# Editing a minibinder against yeast Rtr1

The target was RNA polymerase II subunit B1 CTD phosphatase RTR1, from *Saccharomyces cerevisiae*.

Target sequence: MATIEDIKETALIPFQKHRQLSMHEAEVITLEIIGLLCDSECKDEKTLKYLGRFLTPDMYQDLVDERNLNKRCGYPLCGKSPERIRDPFSMNDTTKKFLLENNPYAYLSHYCSKFHFRCSQFYQVQLSDEALFARTGVHLFEDPEQDKHDIDFKVTLFEELLREKASEEDIKSLISGLKKLGLNPDSGTTEKDDTELEDDLSKWLAQIKIVENDNPSILGDFTRED

Starting binder sequence: SDEDERRRLRRVIKAFAHLVLIILFMYEDEDEVKSFFNIVKKLVKSLKGNPKIRQVMRDVIERLKKLPISQFKKDQLDEVLEVIEDDSN

A model of the two together, with the target as the first chain:
């Protein structure tokens, strides 16, 4: 099982002298991360969350593909095999292409379950598109901007979301934060539309509170096949 | 500075994605989901005046459409995209 310390020792330790990675150095870090995790799983959720600092969605897809070549579930927290392992070397190319294009259950050859497929997609969507070499200082063990990196590259796992059910106050806070972050113009006065938006949100959230009660049924719905 | 602007944009990406993800995955009643997306559309109208934030919101919604969610929820995301692309504001 791979830990944050394994990632530091294997991928990051050679590059601690400079804040700015070259494109080549970033490529080496990426290859070392994939090499570490293509045939091993993350020890815990915080290790997978830590990886988010170094991955783009495309690089994550490469990791999923490499894990599948090693007969592992694409989700890096999982040590299981995909639900339906297919041997690409035992099929001719025409048959393989046809099965992949016309199989509505193709995700099962990549993941041990629909649940880990959803967890994997949920993780991948949150990753920054910014190239690793442009993420200045993210690879450093002792970076004075550590708190900024923790915020900028933070990912939330689907498993966490299910355990901690989002509250009405969390949604309000996200909307307020977005308005604060998104306001660029000199319109410092609160517009009637912005006030109306907060009022509408408050009314809606109060109505939803009446219906919050069946946590087990929520998990059942997410585990159903669609 | 350019660095501060990038940091702000990354925070917008995170917050917007998280808001929509909560709606998509924590709520199942179609009337509730639709009401939340009406609020999201109003929020998008207020934010899309900034071209960089408009592009961020577009990119987030396009990624979220790839999630394993119901067709009803995908249709709601398409309605948000329509608001993002509407130049009438």
């Amino acid at each position: 099982m791979a830990t944050i310390e394994d990632i530091k020792e294997t991928a990051l330790i050679p590059f601690q002298k400079h804040r700015q990675l070259s494109m080549h150095e970033a490529e080496v870090i990426t290859l070392e991360i994939i090499g570490l995790l293509c045939d091993s799983e993350c020890k815990d959720e915080k290790t997978l969350k830590y990886l988010g600092r170094f991955l783009t969605p495309d690089m994550y897809q490469d990791l999923v593909d490499e894990r599948n070549l090693n007969k592992r579930c694409g989700y890096p927290l999982c040590g299981k095999s995909p639900e339906r392992i297919r041997d690409p070397f035992s099929m001719n190319d025409t048959t393989k292409k046809f099965l992949l294009e016309n199989n509505p259950y193709a995700y099962l050859s990549h993941y041990c379950s629909k649940f880990h497929f959803r967890c994997s997609q949920f993780y991948q969507v949150q990753l920054s598109d910014e190239a690793l070499f442009a993420r200045t200082g993210v690879h450093l063990f002792e970076d004075p901007e550590q708190d900024k990196h923790d915020i900028d590259f933070k990912v939330t796992l689907f498993e966490e979301l299910l355990r901690e059910k989002a509250s009405e106050e969390d949604i309000k806070s996200l909307i307020s934060g977005l308005k604060k972050l998104g306001l660029n113009p000199d319109s410092g006065t609160t517009e009637k539309d912005d006030t109306e938006l907060e009022d509408d949100l408050s009314k809606w959230l109060a109505q939803i509170k009446i219906v919050e009660n069946d946590n087990p049924s929520i998990l059942g719905d997410f585990t159903r096949e669609d | 500075s350019d660095e501060d602007e990038r940091r702000r944009l990354r925070r917008v990406i995170k917050a917007f994605a998280h808001l929509v993800l909560i709606i998509l995955f924590m709520y199942e009643d179609e009337d509730e989901v639709k009401s939340f997306f009406n609020i999201v559309k109003k929020l998008v109208k207020s934010l899309k005046g900034n071209p960089k934030i408009r592009q961020v919101m577009r990119d987030v919604i396009e990624r979220l459409k790839k999630l394993p969610i119901s067709q009803f929820k995908k249709d709601q995301l398409d309605e948000v995209l329509e608001v993002i692309e509407d130049d009438s504001n």

Every structure described here, and every gain, loss or lack of change in affinity, was computed rather than measured.

## Trial 1

Changing the binder's Arg7 to Glu and Lys66 to Thr was expected to leave affinity about the same. In helix 1, Arg7 had been near the target's like-charged Lys148, whereas Glu7 found no lasting partner. Thr66 in helix 3 only grazed target Val125. The binder shifted and lost its Arg11 salt bridge to target Asp152, perhaps offsetting any relief from repulsion. The starting sequence remained the working design.

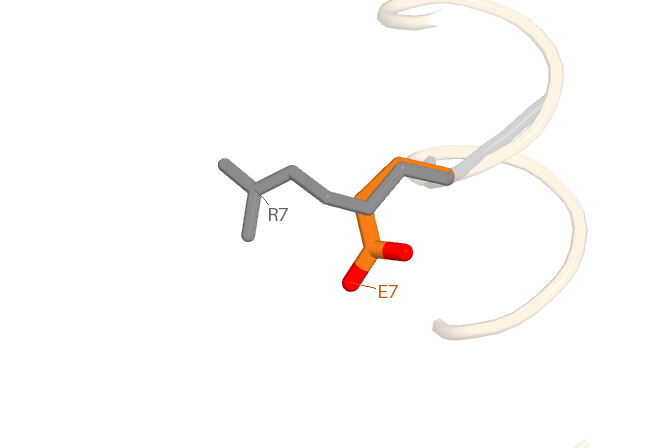
Arg7 to Glu, with the old binder overlaid on the new pose, the old side chain gray and the new orange; target residues, blue elsewhere, are too distant to appear. The close-ups each come from a single predicted structure, whose polar contacts are dashed; a bond that most other predictions lack is treated as absent in the text.

## Trial 2

Phe16 to Trp with Phe36 to Tyr was expected to reduce affinity, though with some doubt. Phe16 in helix 1 had rested on target Leu178, and Phe36 in helix 2 on target Ile171 and Trp204. Larger, more polar rings may fit these hydrophobic spots poorly, but the variant could not be placed reliably.

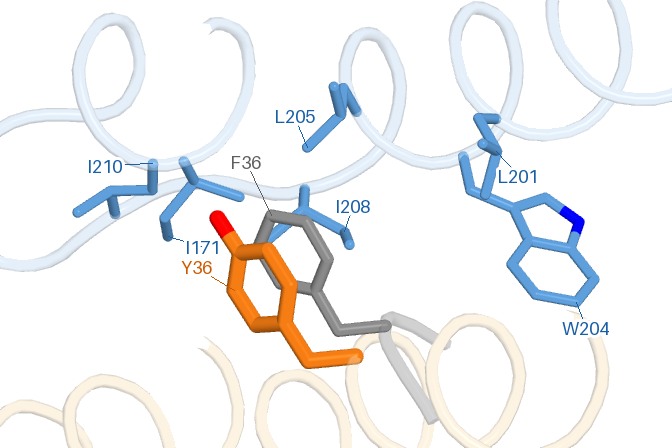
Phe36 to Tyr, with target Ile171, Leu201, Trp204 and Ile208.

## Trial 3

A reduction in affinity was expected from Ala15 to Lys and Tyr27 to Val. Ala15 had touched target Leu178, while Tyr27, in the loop after helix 1, had met target Ile208. The new pose was uncertain, so a cost from putting charge beside leucine, or from shrinking the loop residue, was only a guess.

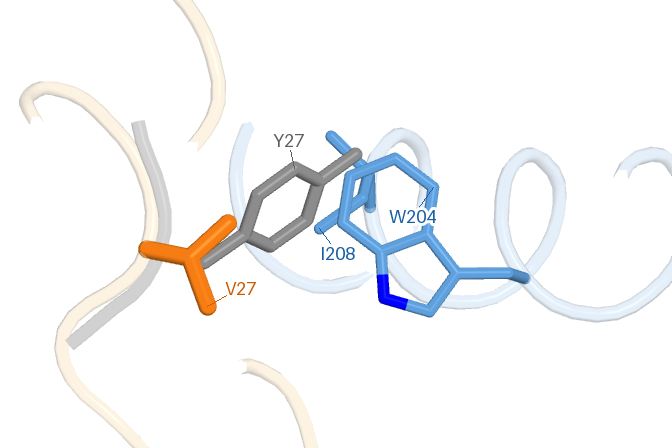
Tyr27 to Val near target Trp204 and Ile208, with the old binder overlaid on the new pose.

## Trial 4

Phe16 to Met and Lys42 to His were predicted to bring a probable reduction in affinity. The edits removed a ring from beside target Leu178 and the helix 2 lysine that had formed a salt bridge with target Asp200. Histidine is shorter and mostly uncharged, but no dependable pose showed what either replacement did.

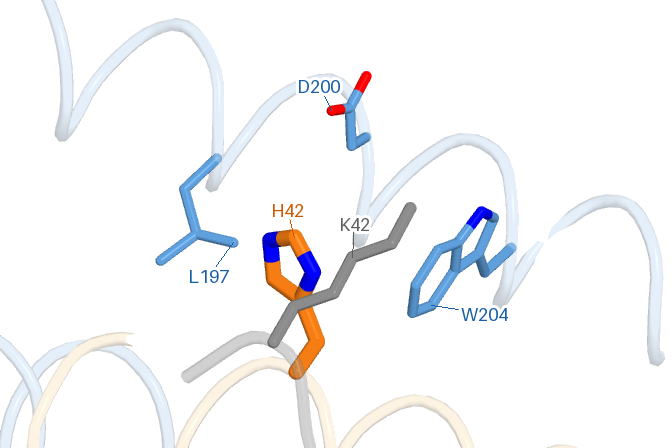
Lys42 to His, with target Leu197, Asp200 and Trp204.

## Trial 5

Together, Arg7 to Asp and Glu28 to Leu were expected to reduce affinity. Both original residues had faced like charges, Arg7 near target Lys148 and the loop residue Glu28 near target Asp221. Removing such pairings would ordinarily seem helpful, and without a trustworthy pose the result went unexplained.

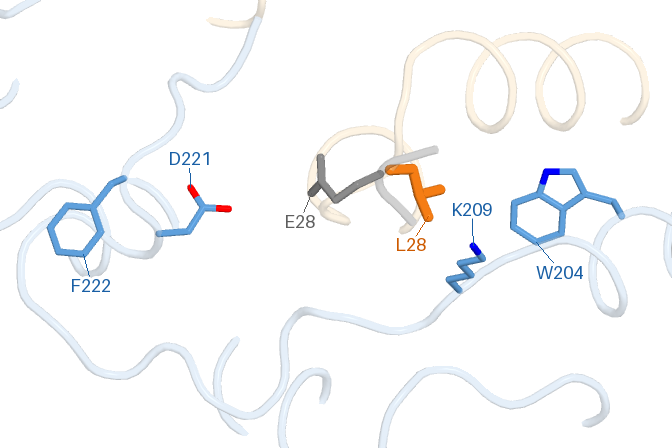
Glu28 to Leu, with target Trp204, Lys209, Asp221 and Phe222.

## Trial 6

Lys14 to Tyr and His18 to Met, a turn apart on helix 1, were expected to enhance affinity greatly. Lys14 had hydrogen-bonded to the target backbone at Gln126 and Lys154. Tyr14 instead lay against target Lys154 and Phe222 and hydrogen-bonded to Thr156. Where His18 had met only target Leu174, Met18 also reached Phe122, Gln126, Thr156 and Leu219.

A ring with a polar tip and a flexible nonpolar chain plausibly fitted this mixed surface more closely, although their contributions could not be separated. This variant became the working design.

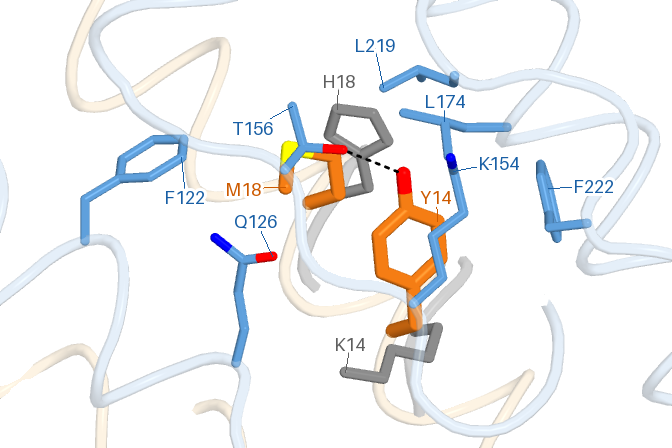
His18 to Met and Lys14 to Tyr, with target Phe122, Gln126, Lys154, Thr156 and Leu174.

## Trial 7

With Ala15 to Met and Phe36 to Leu, the expected effect was reduced affinity. Met15 kept alanine's contact with target Leu178 and traded Phe222 for Leu174 and Gly177. Leu36 met target Leu205 in place of Ile171 and Trp204. Elsewhere, the binder's Arg8 lost a hydrogen bond and Arg11 a salt bridge, so the losses may have outweighed the added packing.

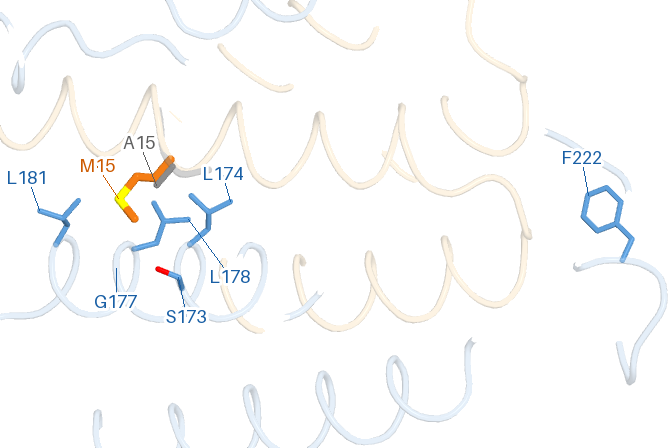
Ala15 to Met, with target Leu174, Gly177, Leu178 and Phe222.

## Trial 8

Arg8 to Met and Arg11 to Met were expected to reduce affinity sharply. Early in helix 1, Arg8 had hydrogen-bonded to the target backbone at Leu181 and Gly182, and Arg11 had paired with target Asp152. The binder moved, leaving Met8 just brushing target Leu201 and Met11 against Ile151, Glu198 and Leu201. Both left target Leu181, and the binder's Arg7 lost its own bridge to Asp152. The displacement may have mattered more than any single bond.

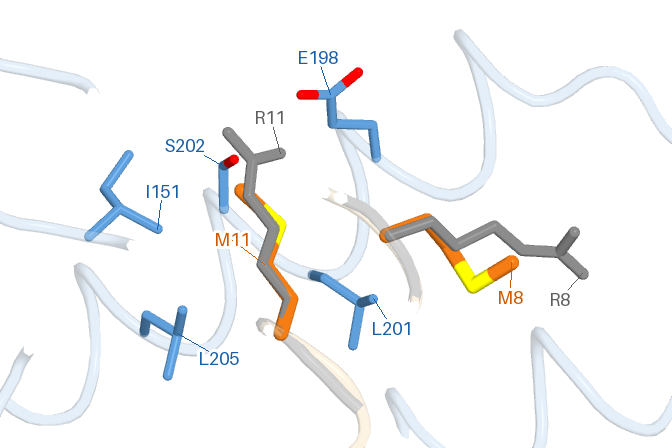
Arg11 to Met and Arg8 to Met near target Ile151, Glu198 and Leu201, with the old binder overlaid on the new pose.

## Trial 9

Arg8 to Met, Arg11 to Glu, Ile13 to Arg and Ala15 to Met were jointly expected to enhance affinity. Met8 and Glu11 gave up the arginines' polar bonds but stayed against target Leu181. Ile13 had lacked a steady partner, whereas Arg13 hydrogen-bonded to the backbone of target Gln126 and touched Ser128. Met15 stretched along target Leu174, Gly177, Leu178 and Leu181.

Met8 and Met15 had each appeared in a less favorable variant, a reminder that a combination's result need not apply to its parts. All four edits entered the working design.

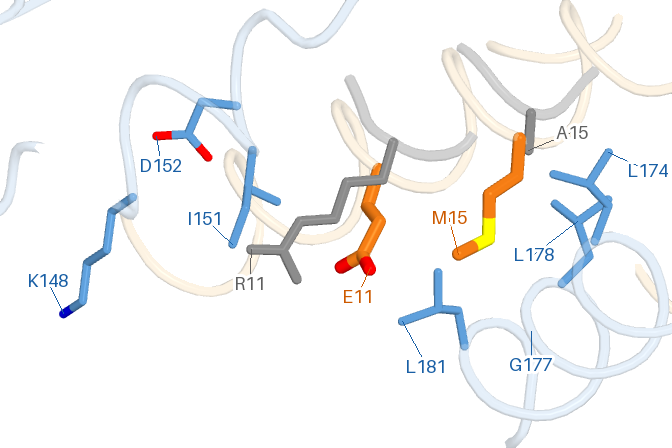
Arg11 to Glu and Ala15 to Met, with target Asp152, Leu174, Leu178 and Leu181.

## Trial 10

Arg7 to Ser, Tyr14 to Trp, Glu32 to Met and Ser35 to Asp were tentatively expected to reduce affinity. Ser7 lost arginine's salt bridge to target Asp152, and Trp14 stayed on target Lys154 without the hydrogen bond to Thr156. In helix 2, Met32 lay against target Trp204, Gln207 and Ile208, while Asp35 remained as peripheral as serine. The missing polar bonds offered one possible explanation.

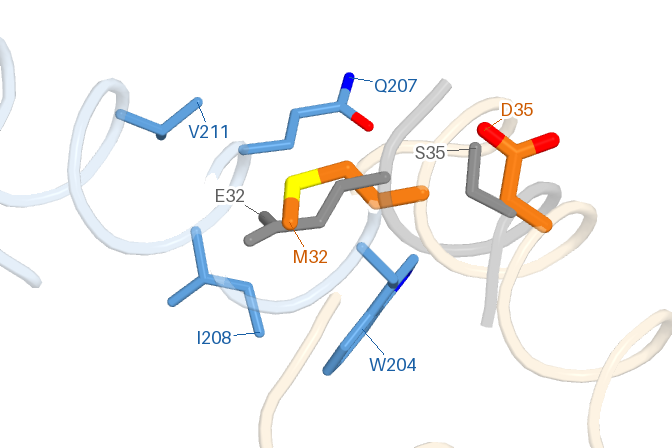
Glu32 to Met and Ser35 to Asp, with target Trp204, Gln207, Ile208 and Val211.

## Trial 11

Little change in affinity was expected from Ser46 to Leu and Pro68 to His. Ser46 in helix 2 had skimmed target Thr189, and Leu46 settled on Thr190. The loop residue His68 kept proline's contact with target Phe117, lost Gln121 and made a backbone hydrogen bond to Arg118. The binder's Lys42 also lost a salt bridge to target Glu196, so gains and losses may have balanced. Neither edit was kept.

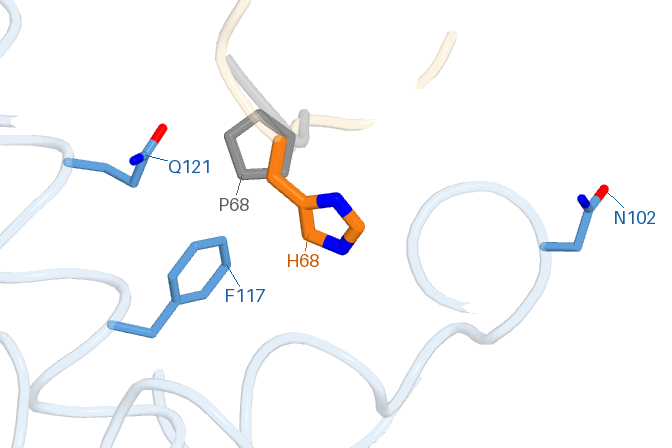
Pro68 to His, with target Asn102, Phe117 and Gln121.

## Trial 12

Glu11 to Leu and Ile22 to Trp left the expected affinity essentially unchanged. Leu11 held on to target Leu181 and added Phe222. Trp22 retained isoleucine's contacts with target Leu161, Ala166 and Ile171 and extended to Trp204 and Ile208. However, the binder's Met15 and Leu19 each lost some packing, suggesting that the extra bulk mainly redistributed contact. The working design stayed as it was.

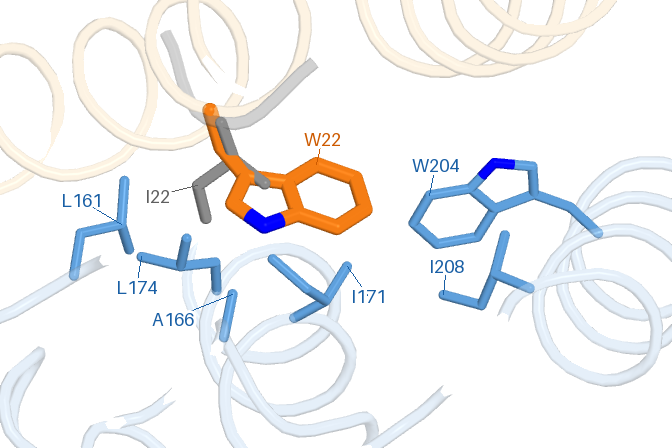
Ile22 to Trp, with target Leu161, Ala166, Ile171, Trp204 and Ile208.

## Trial 13

Glu11 to Met with Phe25 to Ile was expected to reduce affinity greatly. Glu11 had rested on target Leu181, which Met11 scarcely reached. Late in helix 1, Ile25 kept target Phe122 and Phe158 but exchanged Arg118 for Phe222. The binder's Met18 also parted from target Gln126. A branched side chain may substitute poorly for a flat ring here, but Met11, also present in trial 8, was just as plausible a cause.

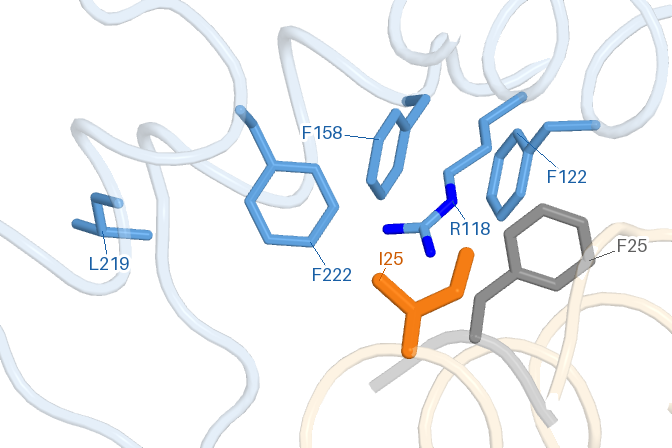
Phe25 to Ile, with target Arg118, Phe122, Phe158 and Phe222.

## Trial 14

Met26 to Ile and Ile39 to Asn were expected to be roughly neutral for affinity. Ile26 kept target Leu161 but not Leu162 or Ala166. In helix 2, Ile39 had touched target Leu197, Asp200, Leu201 and Trp204, and Asn39 retained only the last. New contacts, including a hydrogen bond from the binder's Tyr27 to the backbone of target Glu168, may have compensated. The edits were not carried forward.

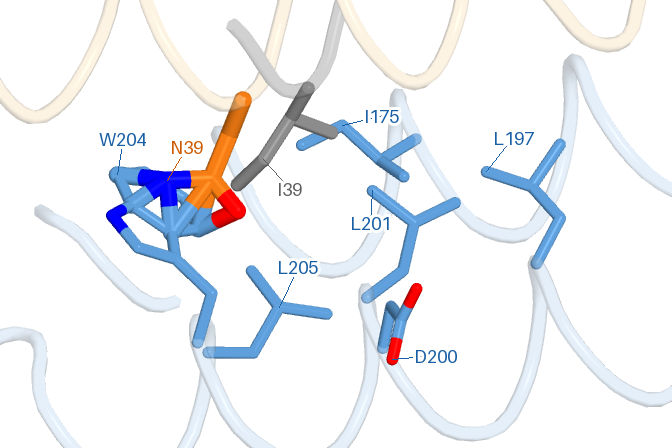
Ile39 to Asn, with target Leu197, Asp200, Leu201 and Trp204.

## Trial 15

Reduced affinity was expected after changing Arg13 to Leu and Tyr14 to Glu. Leu13 could not replace arginine's hydrogen bond to target Gln126 and had no stable contact. Glu14 only grazed target Ile151 and Lys154, giving up tyrosine's packing and its bond to Thr156. The pose shifted and the binder's Arg7 lost its bridge to target Asp152, consistent with the original pair helping to position helix 1.

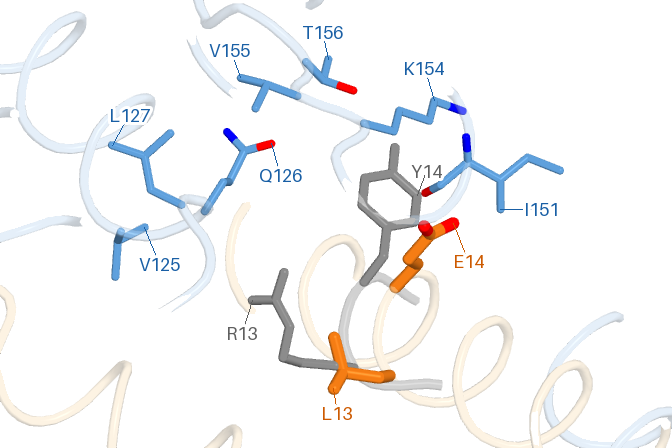
Tyr14 to Glu and Arg13 to Leu near target Gln126, Ile151, Lys154 and Thr156, with the old binder overlaid on the new pose.

## Trial 16

Phe36 to Leu and Ser46 to Leu, both in helix 2, were expected to enhance affinity slightly. Leu36 preserved the contact with target Trp204, unlike in trial 7. Where serine had hardly reached target Thr189, Leu46 lay against Thr190, Asp193 and Asp194, and the binder's Leu19 and Tyr27 both gained target Ile171. Broader packing may have helped, though neither edit was tested alone. Both joined the working design.

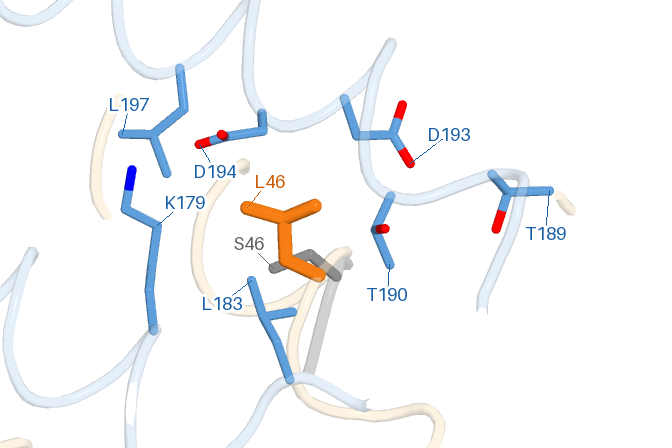
Ser46 to Leu, with target Thr189, Thr190, Asp193 and Asp194.

## Trial 17

Met15 to Ala and Phe25 to Tyr were expected to have no appreciable effect on affinity. Ala15 retained target Leu178 but no longer reached Leu174 or Gly177. Tyr25 covered target Arg118, Phe122 and Phe158 as phenylalanine had, although the backbone hydrogen bond to Arg118 disappeared. In this pairing, the smaller residue and the added hydroxyl both seemed tolerated. Neither edit was adopted.

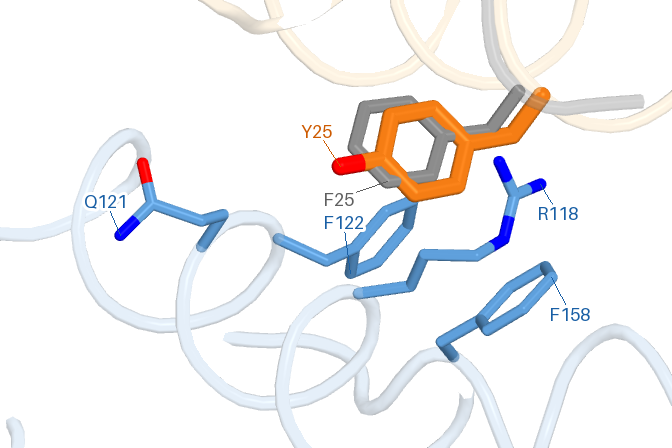
Phe25 to Tyr, with target Arg118, Gln121, Phe122 and Phe158.

## The final design

The best design overall came from trial 16 and was expected to have greatly enhanced affinity over the start. It carried Lys14 to Tyr and His18 to Met from trial 6; Arg8 to Met, Arg11 to Glu, Ile13 to Arg and Ala15 to Met from trial 9; and Phe36 to Leu and Ser46 to Leu from trial 16. Its interface was modelled with confidence.

Final binder sequence: SDEDERRMLREVRYMFAMLVLIILFMYEDEDEVKSLFNIVKKLVKLLKGNPKIRQVMRDVIERLKKLPISQFKKDQLDEVLEVIEDDSN

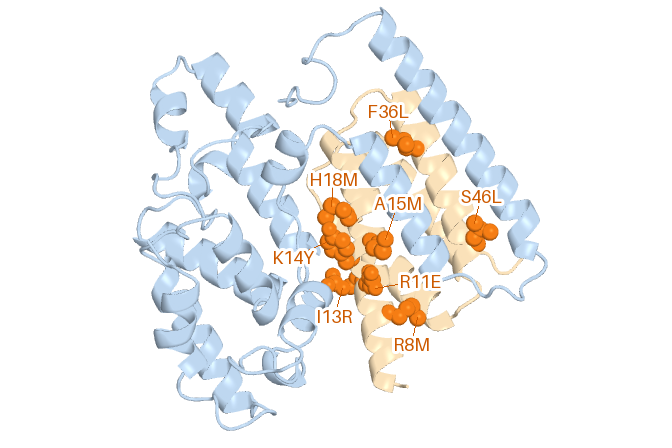
The whole final complex, with the target pale blue, the binder pale orange and side chains that differ from the start as orange spheres.

## What this target wants from a binder

The predictions favored a largely hydrophobic face on helix 1. The largest predicted gain came from pairing Tyr14, which packed on target Lys154 and hydrogen-bonded to Thr156, with a flexible Met18 spanning target Phe122 and Leu174. The binder's Val12, Met15, Phe16 and Leu19 covered the target helix from Ile171 to Leu181, although alanine also served at position 15. At binder position 25, either phenylalanine or tyrosine fitted against target Arg118, Phe122 and Phe158.

Around this face, the favored design used arginines. Arg7, Arg10 and Arg63 formed salt bridges among target Asp129, Glu130, Glu145 and Asp152, while Arg13 reached the backbone of Gln126. On helix 2, the predictions slightly favored leucines at positions 36 and 46 together, with Lys42 still paired to target Asp200. Extra bulk at binder position 22 brought no evident benefit.

The predictions disfavored variants with Met11, Glu14, Lys15 or Ile25 in the binder, and those with Val27 or Leu28 in its loop. Less certainly, they disfavored Trp14, Tyr36, His42 and replacements of Phe16. Because each came with other edits, these were cautions about combinations. Overall, they favored extending nonpolar contact while preserving the position of helix 1 and its hydrogen bonds to target Gln126 and Thr156.